# Side-chain swaps in a minibinder for an ArsR family regulator

The target is an ArsR family transcriptional regulator from unclassified Betaproteobacteria, possibly a single domain of it.

Target sequence: MSFTSTQSSDAAAQLAGWSAHEIESTAALLAALAHPLRLTIVRLLADGERSASDICKATWSSQPNISRHLGVLQNRKVILARKEASRIFYSLRDPKLRTLVAQD

Starting minibinder: PTLASFFRLLRELVRRGKRHARESGDPKIAMAYEFALSSLKKERYGLAVIYLGYIALRADDPEMLAIAVKAYADGRELGLIGDEFSQ

Computed backbone of the complex, before any changes:
Amino acid sequence: MSFTSTQSSDAAAQLAGWSAHEIESTAALLAALAHPLRLTIVRLLADGERSASDICKATWSSQPNISRHLGVLQNRKVILARKEASRIFYSLRDPKLRTLVAQD
Amino acid sequence: PTLASFFRLLRELVRRGKRHARESGDPKIAMAYEFALSSLKKERYGLAVIYLGYIALRADDPEMLAIAVKAYADGRELGLIGDEFSQ
């Protein structure tokens, strides 16, 4: 099988130093952000820092489920966690992400 | 979402991607744009949105990123984009 029948696109990818990891990382980030509950979490955090308990209440979702989704967002560096005494508070890492709520 | 609204988002992504490819001088952005166009020609909308999202990230264009996220979500809901990365 020849992927080089349209040789300019393959050669261009090699010349640019394109890597599958960069594209897969982008796909994972888009998928992480393109989830209804995770978008709701991002919208809540656009207004300010919130605890996991506050997020659970606002979304009518269980704490294990919210913790899982916060983990996904944190792993993709969408949100930050700040520990204060025995509580954890979450915030958007980049305030520019507020544009995700403006698109809705 | 509708097909019309999805393709409207996609057209805006392409417009912004073309500008970044022309203006940035970054060969990775230029190649991502060419791959996005190639993907669209083959009606591979998931790949096209991913390449355009890469441009948004690399060019630090959060408005374009927001458009890419919405296009990805809408494309999945419409059945135009696979869901292998969703949870």
């Amino acid at each position: 099988m020849s992927f080089t029948s349209t040789q300019s696109s393959d050669a261009a990818a090699q010349l640019a130093g394109w890597s599958a990891h960069e594209i897969e990382s982008t796909a994972a980030l888009l998928a992480a952000l393109a989830h209804p509950l995770r978008l709701t979490i991002v919208r809540l955090l656009a207004d300010g820092e919130r605890s996991a308990s506050d997020i659970c209440k606002a979304t009518w979702s269980s704490q294990p489920n919210i913790s899982r989704h916060l983990g996904v967002l944190q792993n993709r560096k969408v949100i930050l966690a700040r520990k204060e005494a025995s509580r954890i508070f979450y915030s958007l890492r980049d305030p520019k992400l507020r544009t995700l709520v403006a698109q809705d | 979402p509708t097909l019309a609204s999805f393709f409207r988002l996609l057209r805006e992504l392409v417009r912004r991607g073309k500008r970044h490819a022309r203006e940035s001088g970054d060969p990775k952005i230029a190649m991502a744009y060419e791959f996005a166009l190639s993907s669209l020609k083959k009606e591979r909308y998931g790949l096209a949105v991913i390449y355009l999202g890469y441009i948004a990230l690399r060019a630090d264009d959060p408005e374009m990123l927001a458009i890419a996220v919405k296009a990805y979500a809408d494309g999945r809901e419409l059945g135009l984009i696979g869901d292998e990365f969703s949870q």

None of these binders has been made or assayed, and every structure and binding effect described is a computed prediction.

Step 1. The starting design is the first reference, and A68R/F85L changes it in two places. The binder's Ala68, in helix 4, grazes target Leu30, while its loop residue Phe85 rests on target Ala27. The pair is predicted to be severely damaging and is dropped. The model can no longer place the binder with confidence, so there are no new contacts to inspect. A long, charged arginine may fit poorly beside Leu30, or leucine may cover Ala27 less well, but the two effects cannot be separated.

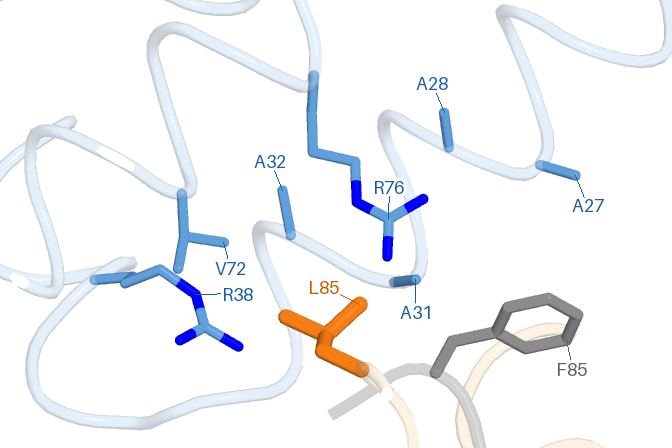
The F85L swap near target Ala27, Ala31 and Arg76, with the old side chain in gray, the new one in orange and target residues in blue. Only one of the repeated predictions is pictured each time, with dashes for its possible hydrogen bonds; some don't hold up in repeat predictions, and the text doesn't count them.

Step 2. L65F alters a leucine in binder helix 4 that only skims target Leu30 and Leu97. The swap is predicted to be advantageous, and this design becomes the reference. Phe65 settles against target Leu29, Leu30, Leu33 and Leu100. Its broad, nonpolar ring probably fills a hydrophobic hollow that the smaller side chain leaves partly empty.

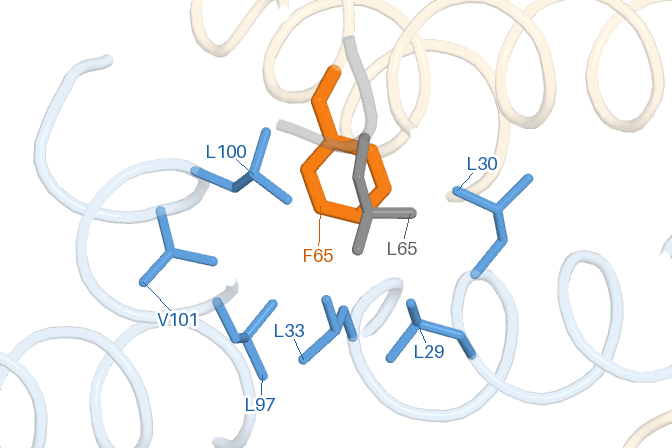
L65F among target Leu29, Leu30, Leu33, Leu97, Leu100 and Val101.

Step 3. P27L/I67V changes binder Pro27 in helix 2 and Ile67 in helix 4, neither of which keeps a lasting contact with the target. Together the swaps are predicted to be advantageous, and both enter the reference. Leu27 reaches target Ala16, while Val67 still has no regular partner. Elsewhere, binder Ser86 gains a backbone hydrogen bond with target Arg76, and binder Tyr54 leaves target Thr26. A small adjustment in overall fit could be responsible, but neither swap can be credited alone.

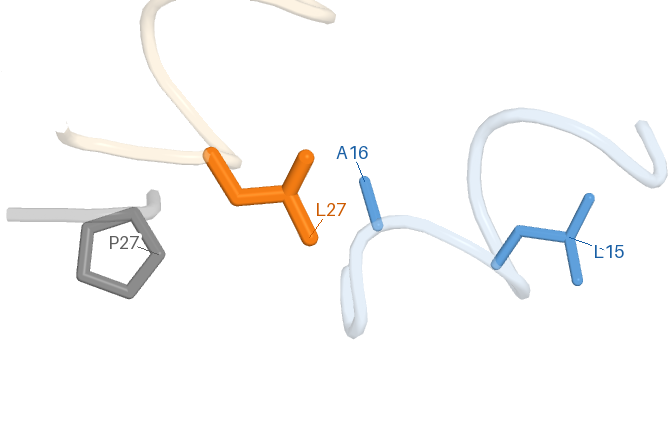
P27L beside target Leu15 and Ala16.

Step 4. In binder helix 3, Ile50 lies against target Thr26 and Ala27, and I50L replaces it with its isomer. The prediction is a severely damaging change, so isoleucine stays. Leu50 touches the same residues, yet binder Lys28 loses target Gly17, binder Tyr54 loses target Ile23, and the Ser86 hydrogen bond to target Arg76 disappears. Isoleucine branches closer to the backbone than leucine, and that shape may seat the helix in a way that supports contacts farther off.

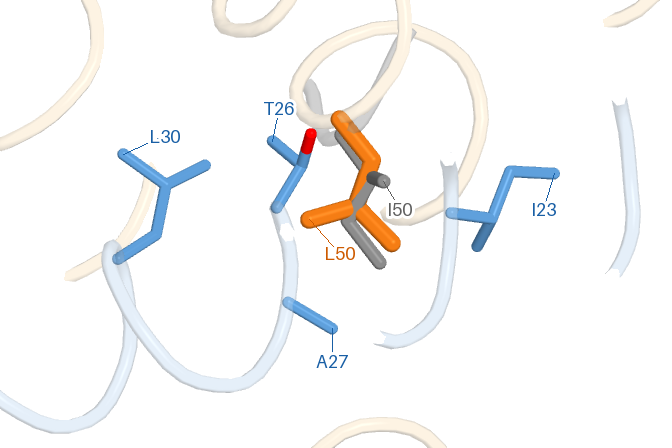
I50L facing target Ile23, Thr26, Ala27 and Leu30.

Step 5. P62L replaces the proline near the start of binder helix 4, which leans on target Leu100. This swap is predicted to be damaging and is not kept. The binder shifts, and Leu62 meets target Lys96 and Thr99 instead. Binder Ile50 and Ala66 pick up target Leu30 and Leu100, respectively, but binder Met31, Leu57 and Ser86 lose their contacts with target Ala16, Thr26 and Arg76. The compact, rigid proline probably helps hold the more favorable arrangement.

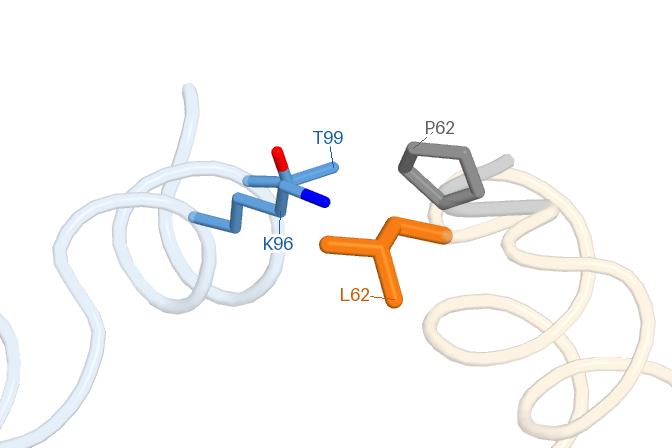
P62L near target Lys96 and Thr99, with the old binder laid onto the new pose.

Step 6. F35Y adds a hydroxyl to a ring in binder helix 2 that presses on target Trp18. The swap is predicted to be tolerated, with no clear gain, and the reference stands. Tyr35 makes only a glancing contact with target Ala12, and binder Met31 loses target Ala16. Since the ring gives up Trp18 at no evident cost, that particular contact seems dispensable.

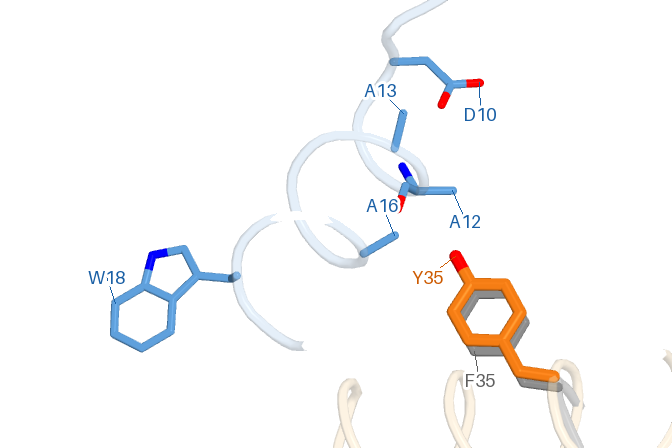
F35Y near target Ala12, Ala16 and Trp18.

Step 7. F65Y adds a hydroxyl in binder helix 4, where Phe65 in the current reference touches target Leu29, Leu30, Leu33, Leu97 and Leu100. The effect is predicted to be severely damaging, and phenylalanine is retained. Tyr65 keeps these neighbors except Leu97. Binder Phe85 gains target Ala27, while binder Met31 and Leu57 lose target Ala16 and Thr26. The likely difficulty is burying a polar group among leucine side chains, which cannot replace its hydrogen bonds to water.

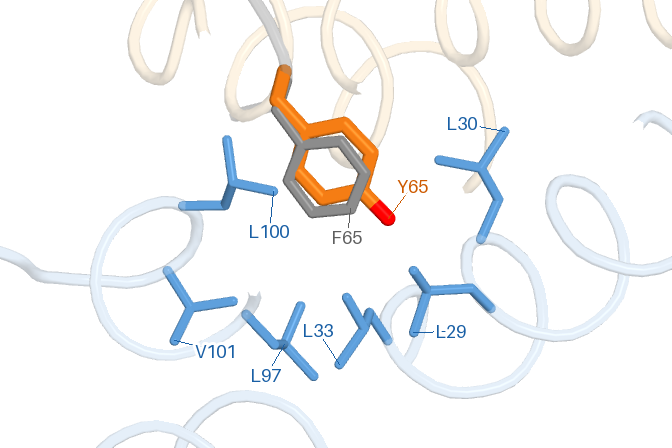
F65Y surrounded by target Leu29, Leu30, Leu33, Leu97 and Leu100.

Step 8. Y54L removes an aromatic ring from binder helix 3, where it contacts target Trp18, Glu22 and Ile23. Predicted to be tolerated but no better, the swap is left out. Leu54 touches target Trp18 and Thr26. Trp18 loses binder Phe35 and Tyr51, but gains binder Arg58 and a backbone hydrogen bond with binder Lys28. Binder Tyr72 also leaves target Ala34. The surface around Trp18 appears adaptable, with new contacts making up for old ones.

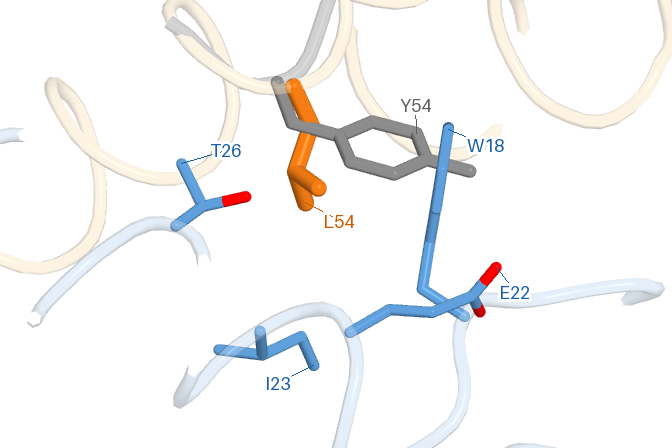
Y54L beside target Trp18, Glu22, Ile23 and Thr26.

Step 9. R58W/V69F introduces two aromatic residues. Binder Arg58, in helix 3, brushes target Lys96, and binder Val69, in helix 4, sits against target Leu33. The combination is predicted to be severely damaging, and neither swap goes forward. Trp58 only grazes target Glu22 and Lys96, while Phe69 keeps Leu33 and extends to target Leu39. These contacts do not explain the decline. Crowding by either ring or the loss of arginine's charge could contribute.

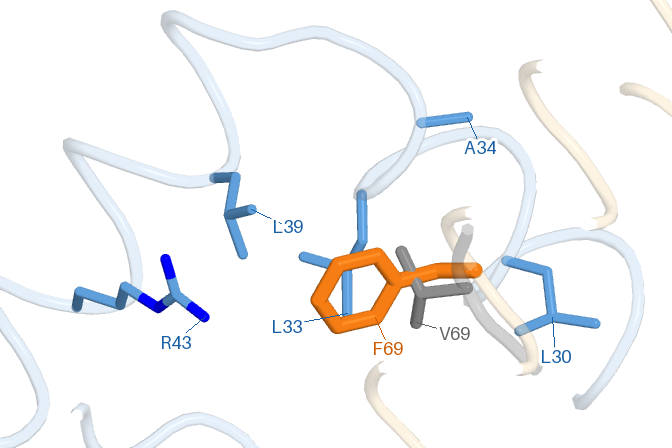
V69F near target Leu33, Ala34, Leu39 and Arg43.

Step 10. L27I revisits binder helix 2, where Leu27 touches target Ala16. The swap is predicted to be tolerated, making little difference, and leucine remains. Ile27 has no persistent target contact, and binder Lys28 loses target Gly17. The Ala16 contact therefore seems to be worth little, which makes it a doubtful explanation for the gain in step 3.

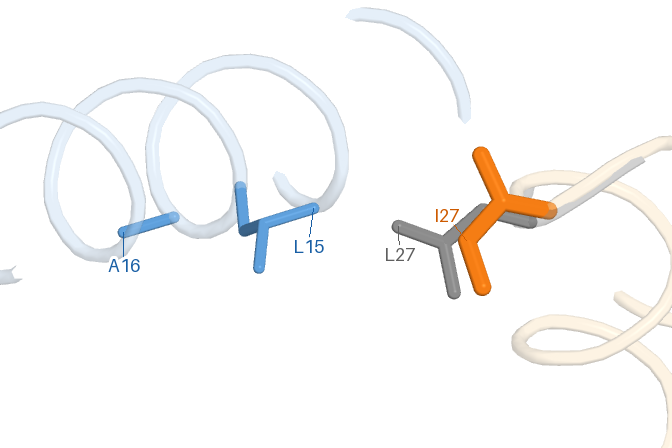
L27I next to target Leu15 and Ala16.

Step 11. Binder Met31, also in helix 2, lies across target Ala16 and Trp18, and M31V shortens it. The prediction is again a tolerated swap that leaves the reference in place. Val31 merely skims target Ala12, and neighboring binder Ala32 loses target Trp18. This edge of the interface apparently contributes too little for the loss of methionine's reach to matter.

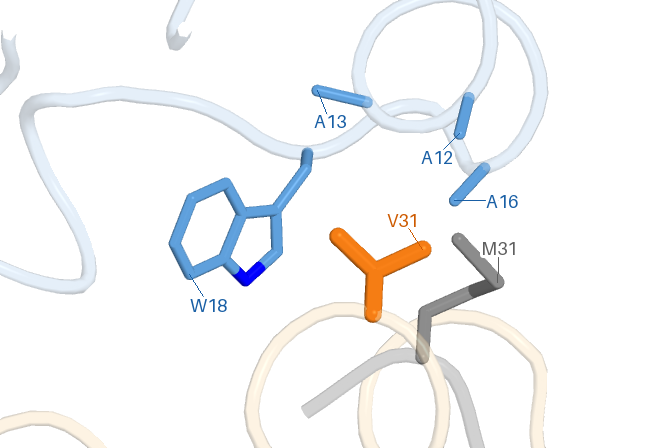
M31V near target Ala12, Ala16 and Trp18.

Step 12. L57I changes a residue in binder helix 3 that contacts target Thr26 and Leu29 and shares a backbone hydrogen bond with target Lys96. It is predicted to be advantageous, and the design becomes the new reference. Ile57 keeps Thr26 and trades the other partners for target Leu100, while binder Phe65 extends its contacts to target Val101. Isoleucine's branching probably fits better beside the hydrophobic hollow, enough to outweigh the lost hydrogen bond.

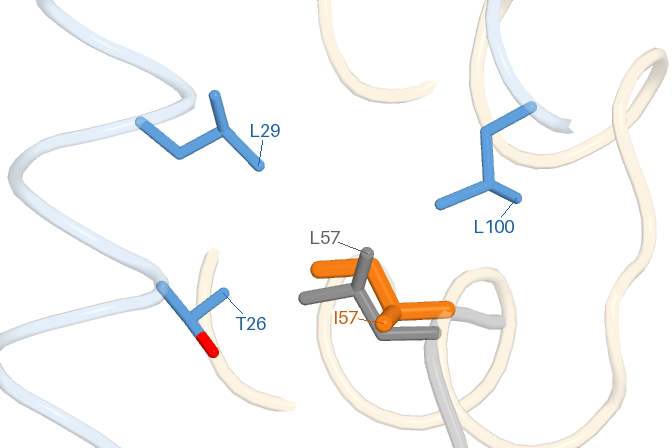
L57I with target Thr26, Leu29 and Leu100.

Step 13. Y54F removes the hydroxyl from Tyr54 in binder helix 3, which in this reference both touches and hydrogen-bonds to target Trp18 and Glu22. The swap is predicted to be tolerated without improving the design, so tyrosine stays. Phe54 lies against target Glu22 and Ile23 and forms neither bond. Taken with Y54L, this suggests that the position needs neither a hydroxyl nor a ring, perhaps because water can satisfy the target's polar groups about as well.

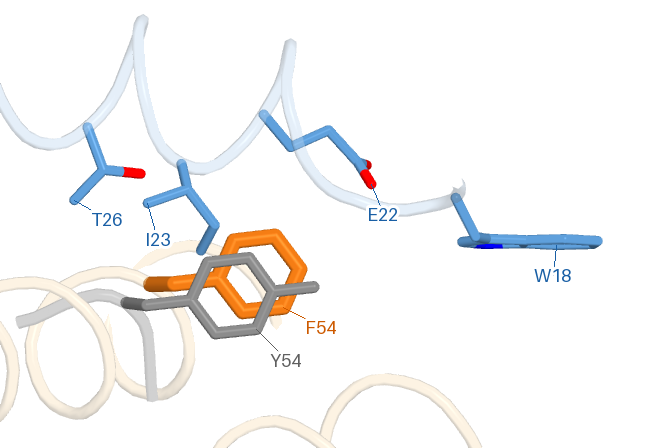
Y54F facing target Trp18, Glu22, Ile23 and Thr26.

Step 14. D60H replaces an acidic residue in the loop between binder helices 3 and 4, where it lightly touches target Thr99 and Leu100. The change is predicted to be tolerated, with no real benefit, and is not adopted. His60 brushes target Lys96 and Leu100, and binder Phe85 picks up target Ile23 and Glu24. With such marginal contacts, position 60 seems not to depend on a negative charge.

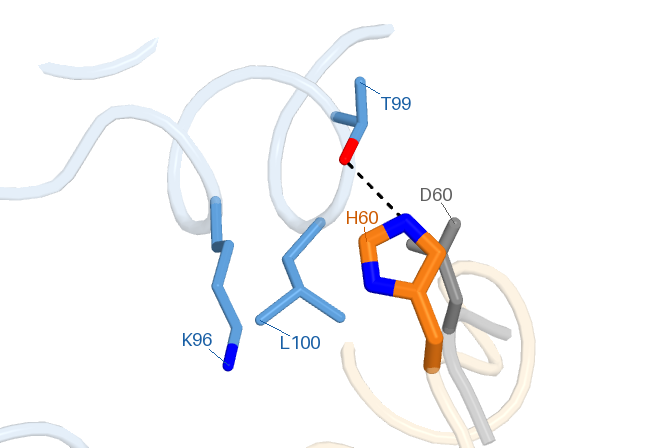
D60H near target Lys96, Thr99 and Leu100.

Step 15. F65L restores the original leucine in binder helix 4, where Phe65 now contacts target Leu29, Leu30, Leu33, Leu97, Leu100 and Val101. The reversal is predicted to be severely damaging, and Phe65 is kept. Leu65 only grazes Leu30, Leu97 and Leu100, and binder Ile57 loses Leu100. Binder Asp60 forms a salt bridge with target Lys96, and binder Ala66 and Val69 reach target Leu100 and Ala34, but these additions do not compensate. As in step 2, filling the hollow appears to be what counts.

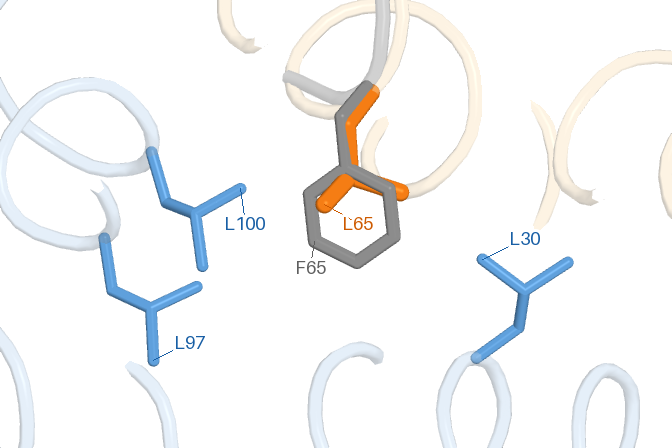
F65L near target Leu30, Leu97 and Leu100, with the old binder laid onto the new pose.

Step 16. M31F puts a ring in binder helix 2, where Met31 now makes only faint contact with target Trp18. This swap is predicted to be tolerated, about level with the reference, which is unchanged. Phe31 finds no regular partner on the target, and binder Phe65 loses target Val101. Neither a smaller nor a bulkier residue helps at position 31, as expected for a peripheral site.

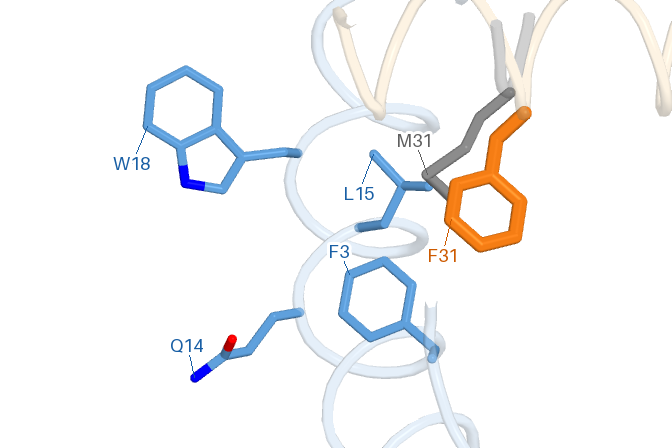
M31F near target Phe3, Gln14, Leu15 and Trp18.

The best design is the reference from step 12, carrying P27L/L57I/L65F/I67V. It is predicted to be strongly advantageous relative to the start, and its interface is modelled with confidence.

Final minibinder: PTLASFFRLLRELVRRGKRHARESGDLKIAMAYEFALSSLKKERYGLAVIYLGYIAIRADDPEMFAVAVKAYADGRELGLIGDEFSQ

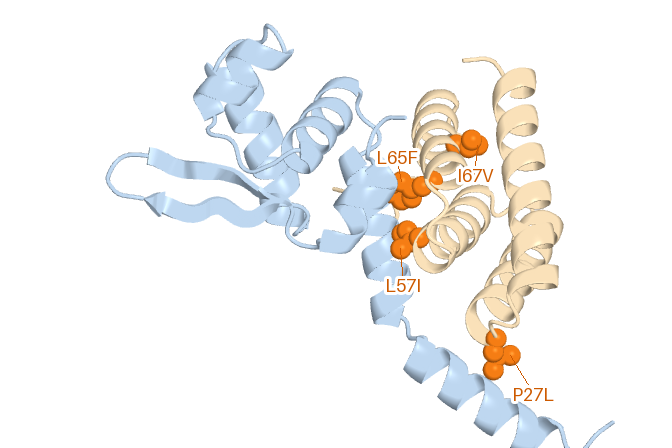
The final complex, with the target in pale blue, the binder in pale orange and the side chains that differ from the start as orange spheres.

The predictions favor a binder that fills the target's hydrophobic hollow of Leu29, Leu30, Leu33, Leu97, Leu100 and Val101 with a large, wholly nonpolar ring. Phenylalanine at binder position 65 does this, whereas leucine appears too small and tyrosine too polar. Around it, they favor isoleucine over leucine at binder position 50, against target Thr26 and Ala27, and at position 57, against Thr26 and Leu100. Proline is preferred to leucine at position 62, also against Leu100.

The patch around target Trp18 and Glu22 is more forgiving in the models. Binder Lys28, Ala32, Phe35, Tyr51 and Tyr54 cover it, with Lys28 forming a salt bridge to Glu22, yet the swaps tried at positions 31, 35 and 54 make little predicted difference. Beyond the disfavored residues at 50, 57, 62 and 65, the predictions argue against A68R/F85L and R58W/V69F as pairs. Overall, they favor a close nonpolar fit in and around the hollow over extra contacts at the edges.